# Mutating a minibinder against a Pseudomonas nuclear transport factor 2 family protein

The starting design was a helical, 94-residue minibinder directed at a nuclear transport factor 2 family protein from Pseudomonas. All structures and binding outcomes described here came from computation, not experiment.

Target sequence: MSQQENTKLALKYMGFLNTGEIDQALALASDDATFWHPLSGAVGKEELRITLKHAFGLMLTINNNVLSTTAEADRVSLELEFKADLSNGRTYENQYHFMFVIKDGKIHSLKEYVDSGPAKAAFF

Starting binder: GEDEDEDEDEEGEQNLRAVYVQLLFLLVYLIEFLDDEELKEKARELLEEAMESEDNPEAIREIIAELREVVRATDLPDKEEMEAFVDILEEKAQ

Backbone model:
Amino acid sequence: MSQQENTKLALKYMGFLNTGEIDQALALASDDATFWHPLSGAVGKEELRITLKHAFGLMLTINNNVLSTTAEADRVSLELEFKADLSNGRTYENQYHFMFVIKDGKIHSLKEYVDSGPAKAAFF
Amino acid sequence: GEDEDEDEDEEGEQNLRAVYVQLLFLLVYLIEFLDDEELKEKARELLEEAMESEDNPEAIREIIAELREVVRATDLPDKEEMEAFVDILEEKAQ
Repeated sequence: MSQQENTKLALKYMGFLNTGEIDQALALASDDATFWHPLSGAVGKEELRITLKHAFGLMLTINNNVLSTTAEADRVSLELEFKADLSNGRTYENQYHFMFVIKDGKIHSLKEYVDSGPAKAAFF
Repeated sequence: GEDEDEDEDEEGEQNLRAVYVQLLFLLVYLIEFLDDEELKEKARELLEEAMESEDNPEAIREIIAELREVVRATDLPDKEEMEAFVDILEEKAQ
């Protein structure tokens, strides 16, 4: 796929997350895809799906605002702002860098570079 | 690469951190969605205990065992999925 098509795939993933459509977002990933987060390390697709279901289930609103994209070869990098109003009355806000590796038209891996402190303060 | 002892220590620390965060999210999820006040109160107690036990594998394993009983008692539509997820948490906390 071209770098432009890879970028469109990454943005489509973020769009599904922005609407809370977790199954549709993960359908864009290969079955053996890995997802890395500083809190959890690398996990597989099913483990991520369940964790996202629990976390997103607590969100009354979800807003991903993509600030920039950069693509080279099979990699797409996104800068974004994330904001969610939570059912406990708090607000989760953070800034992320997402590094996608895309192979054969599917997300092969995704690393979420983020400060994990705000999630701890907001959700717990 | 690293030798097996060093790799196992790093993997074990990563697993414990993952289990801890996943445990917290599941507990808060249960507190939000359970209708049974007795089960909800139990989930709140487990959440409080979990937050006091971040780097304590034995305490975390005990909390997971109690969490399993809460999940088994629920009538939520995703009960089977949560039971399978608790199996994963318990295995990673070994």

The binder's first helix lay across the target's Leu39 to Gly41, His54 to Leu58, Phe123 and Phe124. Its fourth helix and a nearby loop met the target's Glu47, Arg49, Ile50 and Lys53. Each step mutated the parent sequence, meaning the best binder so far, and was compared with it.

## Step 1: leucine 26 to isoleucine, glutamate 81 to lysine

Predicted affinity fell sharply, and no reliable pose emerged. Leu26 had rested against the target's His54, while Glu81 had formed salt bridges with its Arg49 and Lys53. Repulsion between those residues and the new lysine was a plausible cause, though not an isolated one.

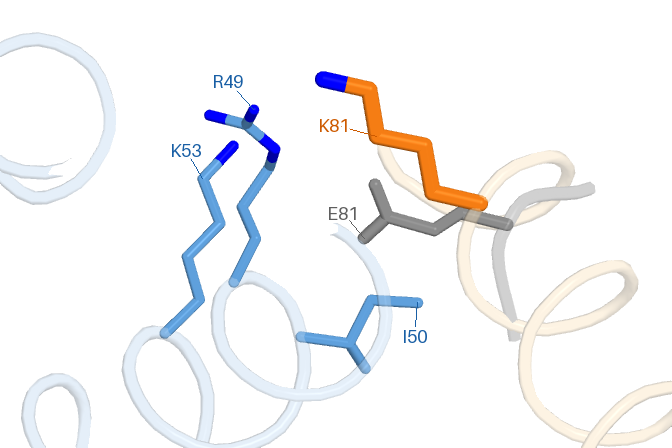
Glutamate 81 to lysine near target Arg49, Ile50 and Lys53, with the old side chain gray, the new one orange and target residues blue. Throughout, dashed lines are the polar contacts of just the one model drawn; a bond that most other predictions lack is treated as absent in the text.

## Step 2: phenylalanine 25 to tyrosine, tyrosine 29 to alanine

The modelled interaction got weaker. Tyr25 kept phenylalanine's contacts with the target's Ala55, Phe123 and Phe124 and added Thr51, His54 and Leu58, but Ala29 lost hold of His54. Either the added hydroxyl or the missing ring could have been responsible.

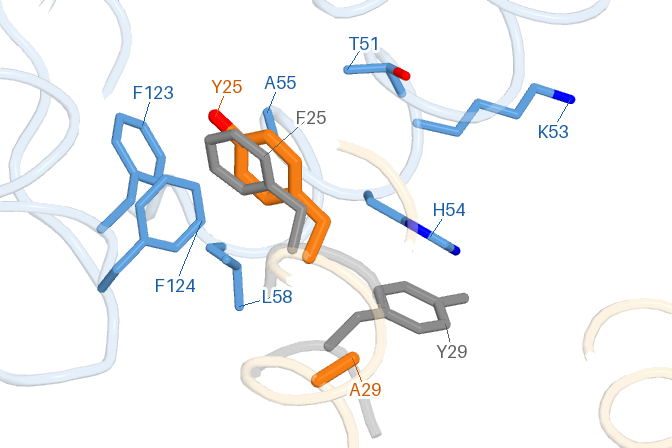
Phenylalanine 25 to tyrosine and tyrosine 29 to alanine, with target His54, Ala55, Phe123 and Phe124.

## Step 3: glutamate 81 to methionine

This mutation was predicted to be harmful. Methionine still touched the target's Ile50 but could not pair with Arg49 or Lys53, and the binder's Asp78 also lost its bridge to Lys53. Negative charge apparently mattered here.

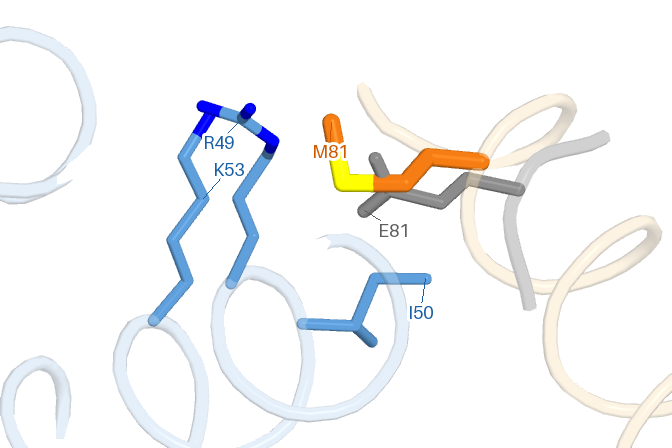
Glutamate 81 to methionine beside target Arg49, Ile50 and Lys53.

## Step 4: phenylalanine 25 to asparagine, phenylalanine 33 to asparagine

Predicted affinity decreased steeply, leaving no dependable pose. Phe25 had occupied the target's hydrophobic patch around Phe123 and Phe124, and Phe33 had covered its Gly57. Small polar amides were probably poor substitutes for these rings.

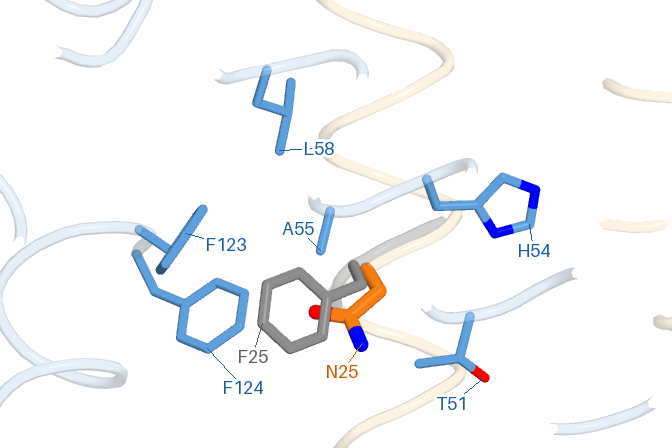
Phenylalanine 25 to asparagine, overlaid on the earlier pose, near target Ala55, Phe123 and Phe124.

## Step 5: glutamine 14 to threonine, glutamate 32 to phenylalanine

Together these mutations were expected to hurt badly. The shorter Thr14 only grazed the target's Gly41, where glutamine had packed. Phe32 lay against the target's Leu58 and Ser87 but could not make glutamate's hydrogen bond to Ser87. Either loss may have contributed.

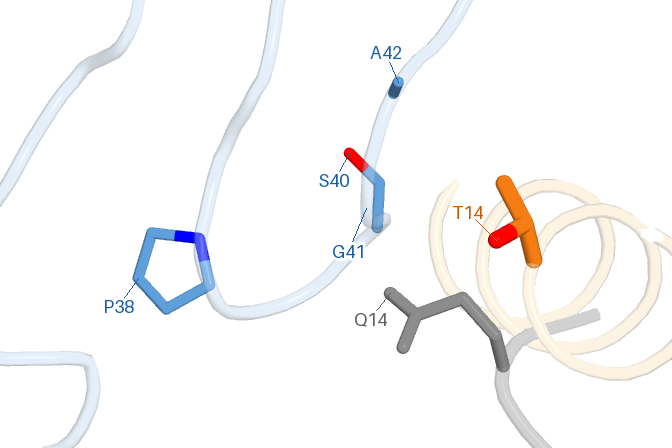
Glutamine 14 to threonine near target Ser40, Gly41 and Ala42.

## Step 6: tyrosine 29 to phenylalanine, glutamate 81 to aspartate

Predicted affinity fell. Phe29 stayed on the target's His54 and gained Leu58. Asp81 kept the bridge to the target's Arg49 but lost Lys53 and Ile50, suggesting that reach mattered as well as charge, although both mutations could have played a part.

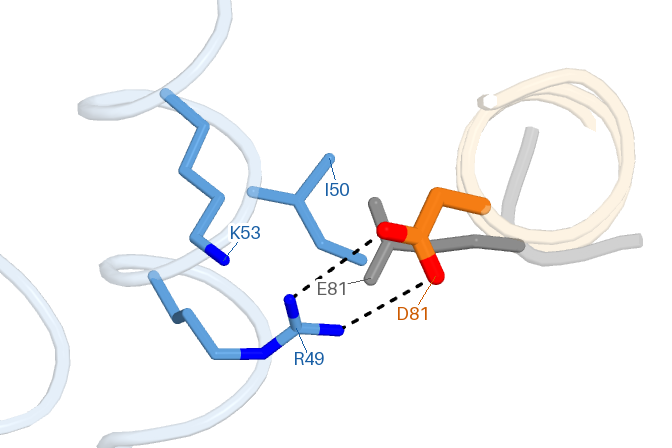
Glutamate 81 to aspartate beside target Arg49, Ile50 and Lys53.

## Step 7: phenylalanine 25 to isoleucine

The modelled interaction weakened. Isoleucine retained the target's Ala55 and Phe124 and picked up His54, but lost Phe123. A branched aliphatic side chain seemed to fit this aromatic patch less well than a flat ring.

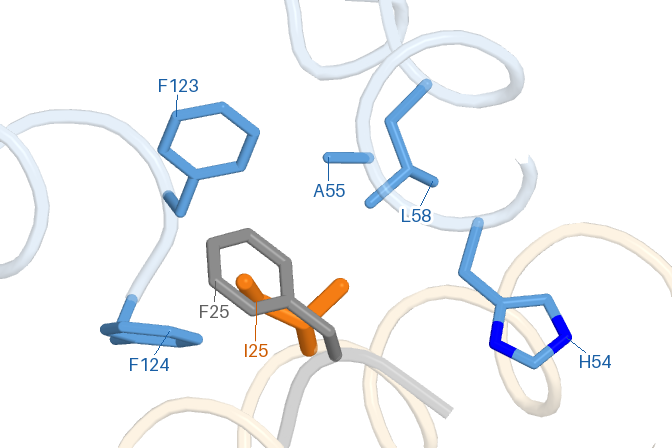
Phenylalanine 25 to isoleucine among target His54, Ala55, Phe123 and Phe124.

## Step 8: arginine 17 to glutamine

The mutation was predicted to be harmless, but no improvement. Arginine had only brushed the target's Leu39, whereas glutamine packed against it. Positive charge appeared dispensable, and the starting design remained the parent sequence.

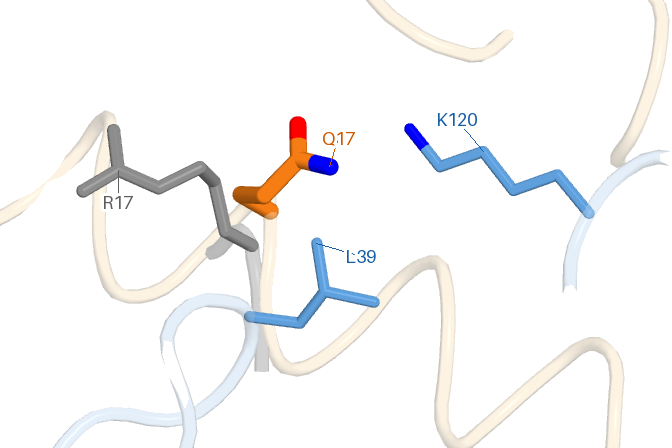
Arginine 17 to glutamine near target Leu39 and Lys120.

## Step 9: glutamate 32 to tyrosine, lysine 92 to leucine

Predicted affinity dropped greatly, with no trustworthy pose. Glu32 had hydrogen-bonded to the target's Ser87, and Lys92 had formed a salt bridge with its Glu47. Removing polar anchors from both helices may have been too costly.

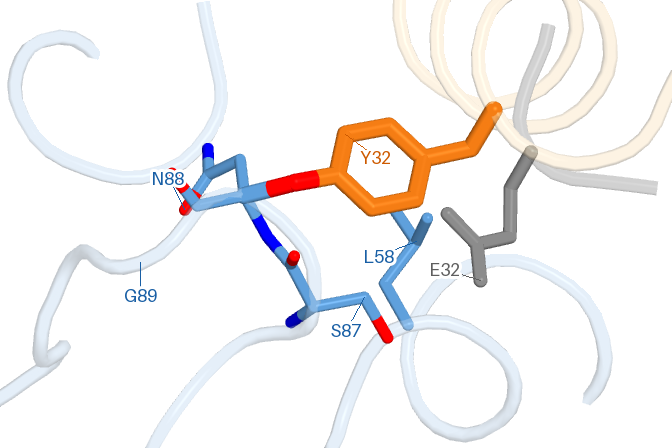
Glutamate 32 to tyrosine near target Leu58, Ser87 and Asn88.

## Step 10: leucine 24 to phenylalanine, tyrosine 29 to tryptophan

Predicted affinity held roughly steady, so neither mutation was kept. Phe24 added the target's Phe123 to its Phe124 contact, and Trp29 added Gly57 to His54. However, the binder's Phe25 and Val28 lost touch with Phe124, perhaps cancelling the gains.

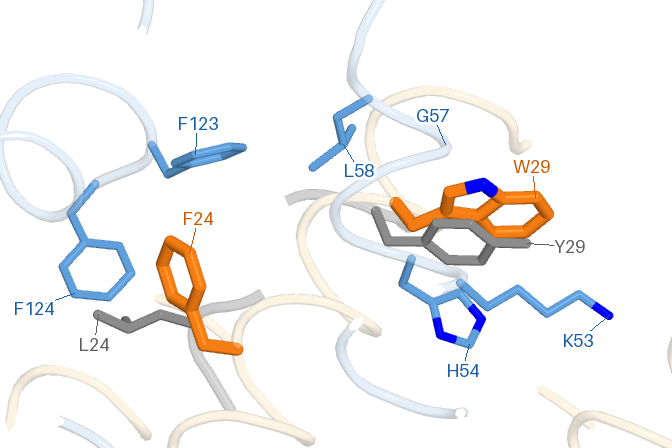
Leucine 24 to phenylalanine and tyrosine 29 to tryptophan, with target His54, Gly57, Phe123 and Phe124.

## Step 11: glutamine 22 to phenylalanine, phenylalanine 85 to methionine

The modelled interaction became much weaker. Phe22 lay against the target's Glu47 and Thr51 without glutamine's hydrogen bond to Glu47. Met85 kept the target's Ile50 but lost His54, and the binder's Asp78 left Lys53. The mutations' separate shares were unknown.

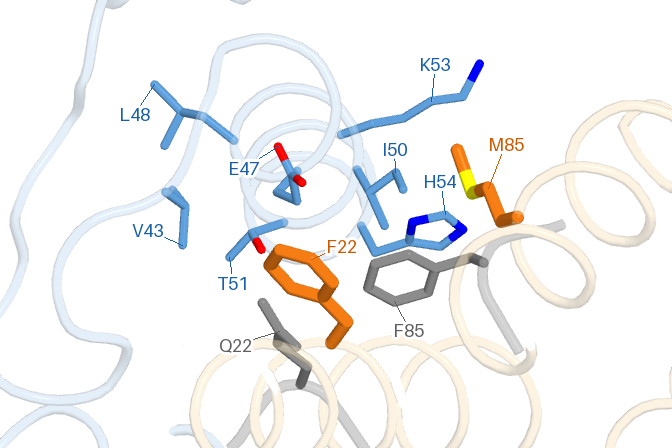
Glutamine 22 to phenylalanine and phenylalanine 85 to methionine, with target Glu47, Ile50, Thr51 and His54.

## Step 12: alanine 18 to serine, leucine 26 to isoleucine

Predicted affinity rose, and this variant became the parent sequence. Ser18 sat on the target's Ser40, as alanine had, while Ile26 added Ile50 to its His54 contact. The binder's Gln22 also settled against Ile50, shifting its hydrogen bond to the target's Glu47 backbone. Closer packing may explain the gain, though neither mutation could be credited alone. Isoleucine's presence here implicated Lys81 in step 1.

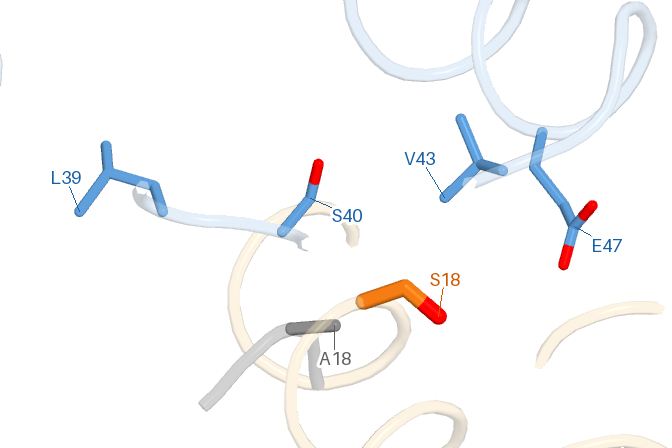
Alanine 18 to serine near target Leu39, Ser40 and Glu47.

## Step 13: arginine 17 to phenylalanine, leucine 24 to isoleucine

This pair was predicted to be very harmful, and the pose shifted. In the parent sequence, Arg17 now hydrogen-bonded to the target's Pro38 backbone. Phe17 could not, and instead met the target's Leu39 and Lys120, while Ile24 stayed on Phe124. Position 17 might prefer a flexible polar residue, but Ile24 could share the blame.

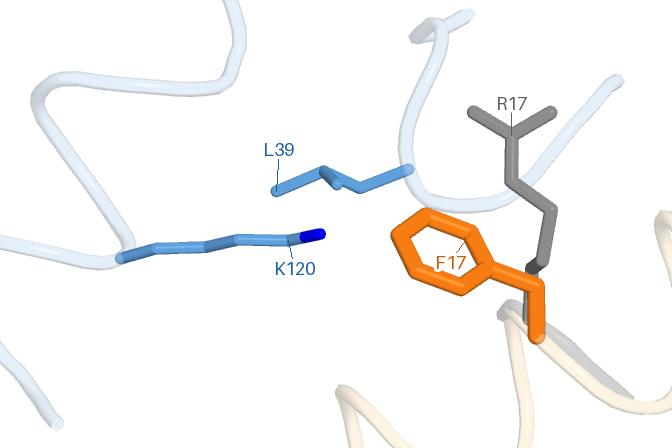
Arginine 17 to phenylalanine near target Leu39 and Lys120, with the old binder overlaid on the new pose.

## Step 14: phenylalanine 85 to glutamine, isoleucine 88 to asparagine

Predicted affinity decreased greatly. Gln85 still contacted the target's Ile50 and His54, even hydrogen-bonding to the latter, but Asn88 lost Ile50, as did the binder's Ile26. The new bond apparently could not repay the lost hydrophobic cover.

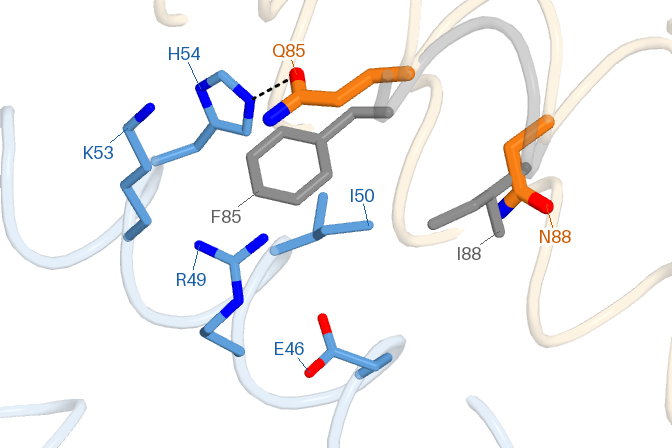
Phenylalanine 85 to glutamine and isoleucine 88 to asparagine, with target Ile50 and His54.

## Step 15: arginine 17 to lysine

The modelled interaction was essentially unchanged, and arginine stayed. Lysine preserved the hydrogen bond to the target's Pro38 backbone and lay along Leu39 and Ser40, consistent with tolerance for long polar side chains.

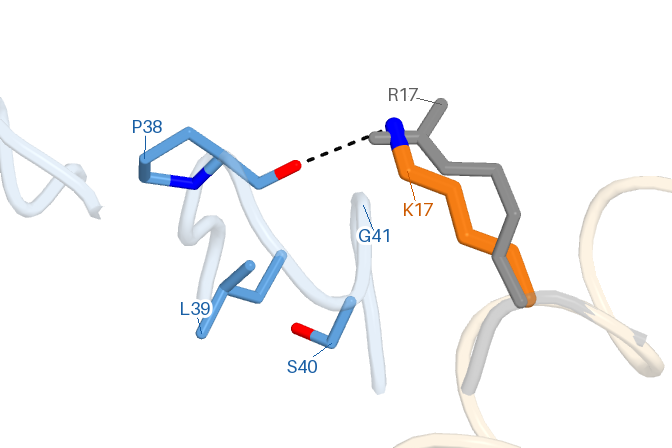
Lysine replacing arginine 17 beside target Pro38, Leu39 and Ser40.

## Step 16: glutamate 45 to glutamine, leucine 47 to phenylalanine

The modelled interaction got stronger, and both mutations were carried forward. Neither second-helix position had steadily touched the target. Gln45 still did not, but the larger Phe47 reached the target's Phe124. This aromatic contact was the likelier cause, although it was not tested alone.

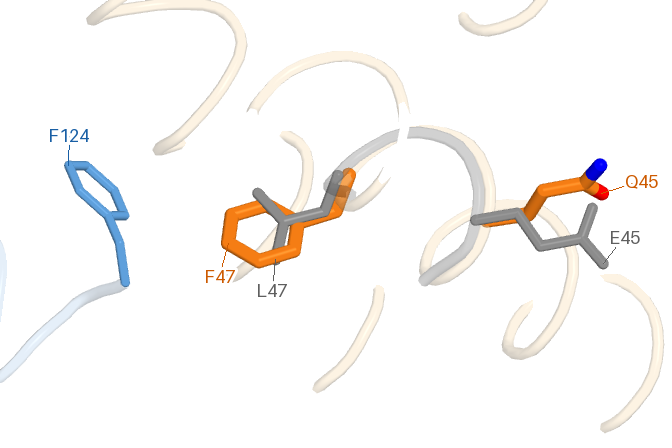
Leucine 47 to phenylalanine and glutamate 45 to glutamine, with target Phe124.

## Step 17: methionine 82 to glutamate

Predicted affinity increased, and the mutation was kept. Methionine had scarcely reached the target's His54. Glutamate packed against that residue, hydrogen-bonded to it and formed a salt bridge with the target's Lys53, to which the binder's Asp78 also bridged again. Another acid seemed well matched to this basic patch.

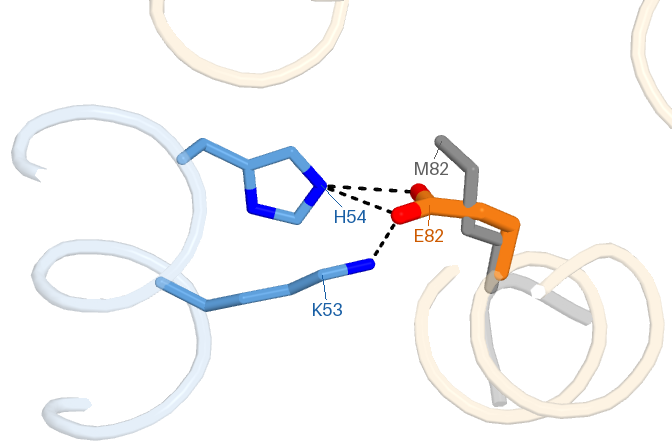
Methionine 82 to glutamate beside target Lys53 and His54.

## What the predictions favored

The best design carried the mutations from steps 12, 16 and 17. Its predicted affinity was far above that of the start, and its interface was modelled with confidence.

Final binder: GEDEDEDEDEEGEQNLRSVYVQLLFILVYLIEFLDDEELKEKARQLFEEAMESEDNPEAIREIIAELREVVRATDLPDKEEEEAFVDILEEKAQ

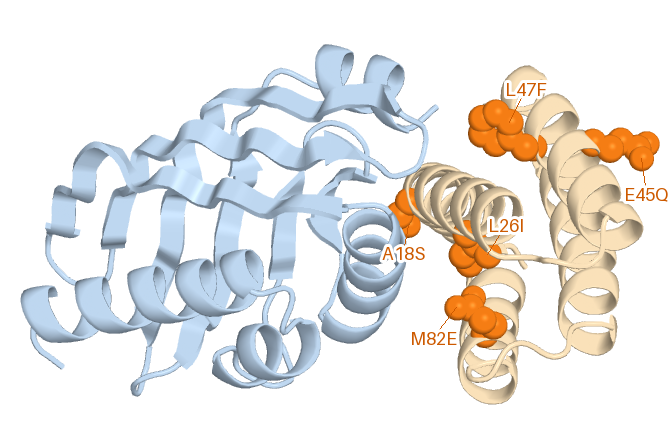
The final complex, with the target pale blue, the binder pale orange and side chains differing from the start as orange spheres.

The predictions favored hydrophobic cover for the target's Phe123 and Phe124, centered on the binder's Phe25 and supported by Leu24, Val28 and Phe47. The target's Ile50 and His54 suited similar cover from Ile26, an aromatic residue at 29, Phe85 and Ile88. Its Arg49 and Lys53 called for acids, particularly glutamates at binder positions 81 and 82, with Asp78 alongside.

Around these patches, the models favored retaining the binder's Gln22 and Lys92 near the target's Glu47, Glu32 near its Ser87, and a long polar residue at binder position 17. They argued against removing or reversing the charge at 81 and replacing Phe25. With less certainty, since those mutations came in pairs, they also disfavored shortening Glu81, making the hydrophobic contacts polar, and putting aromatic rings at binder positions 17, 22 or 32.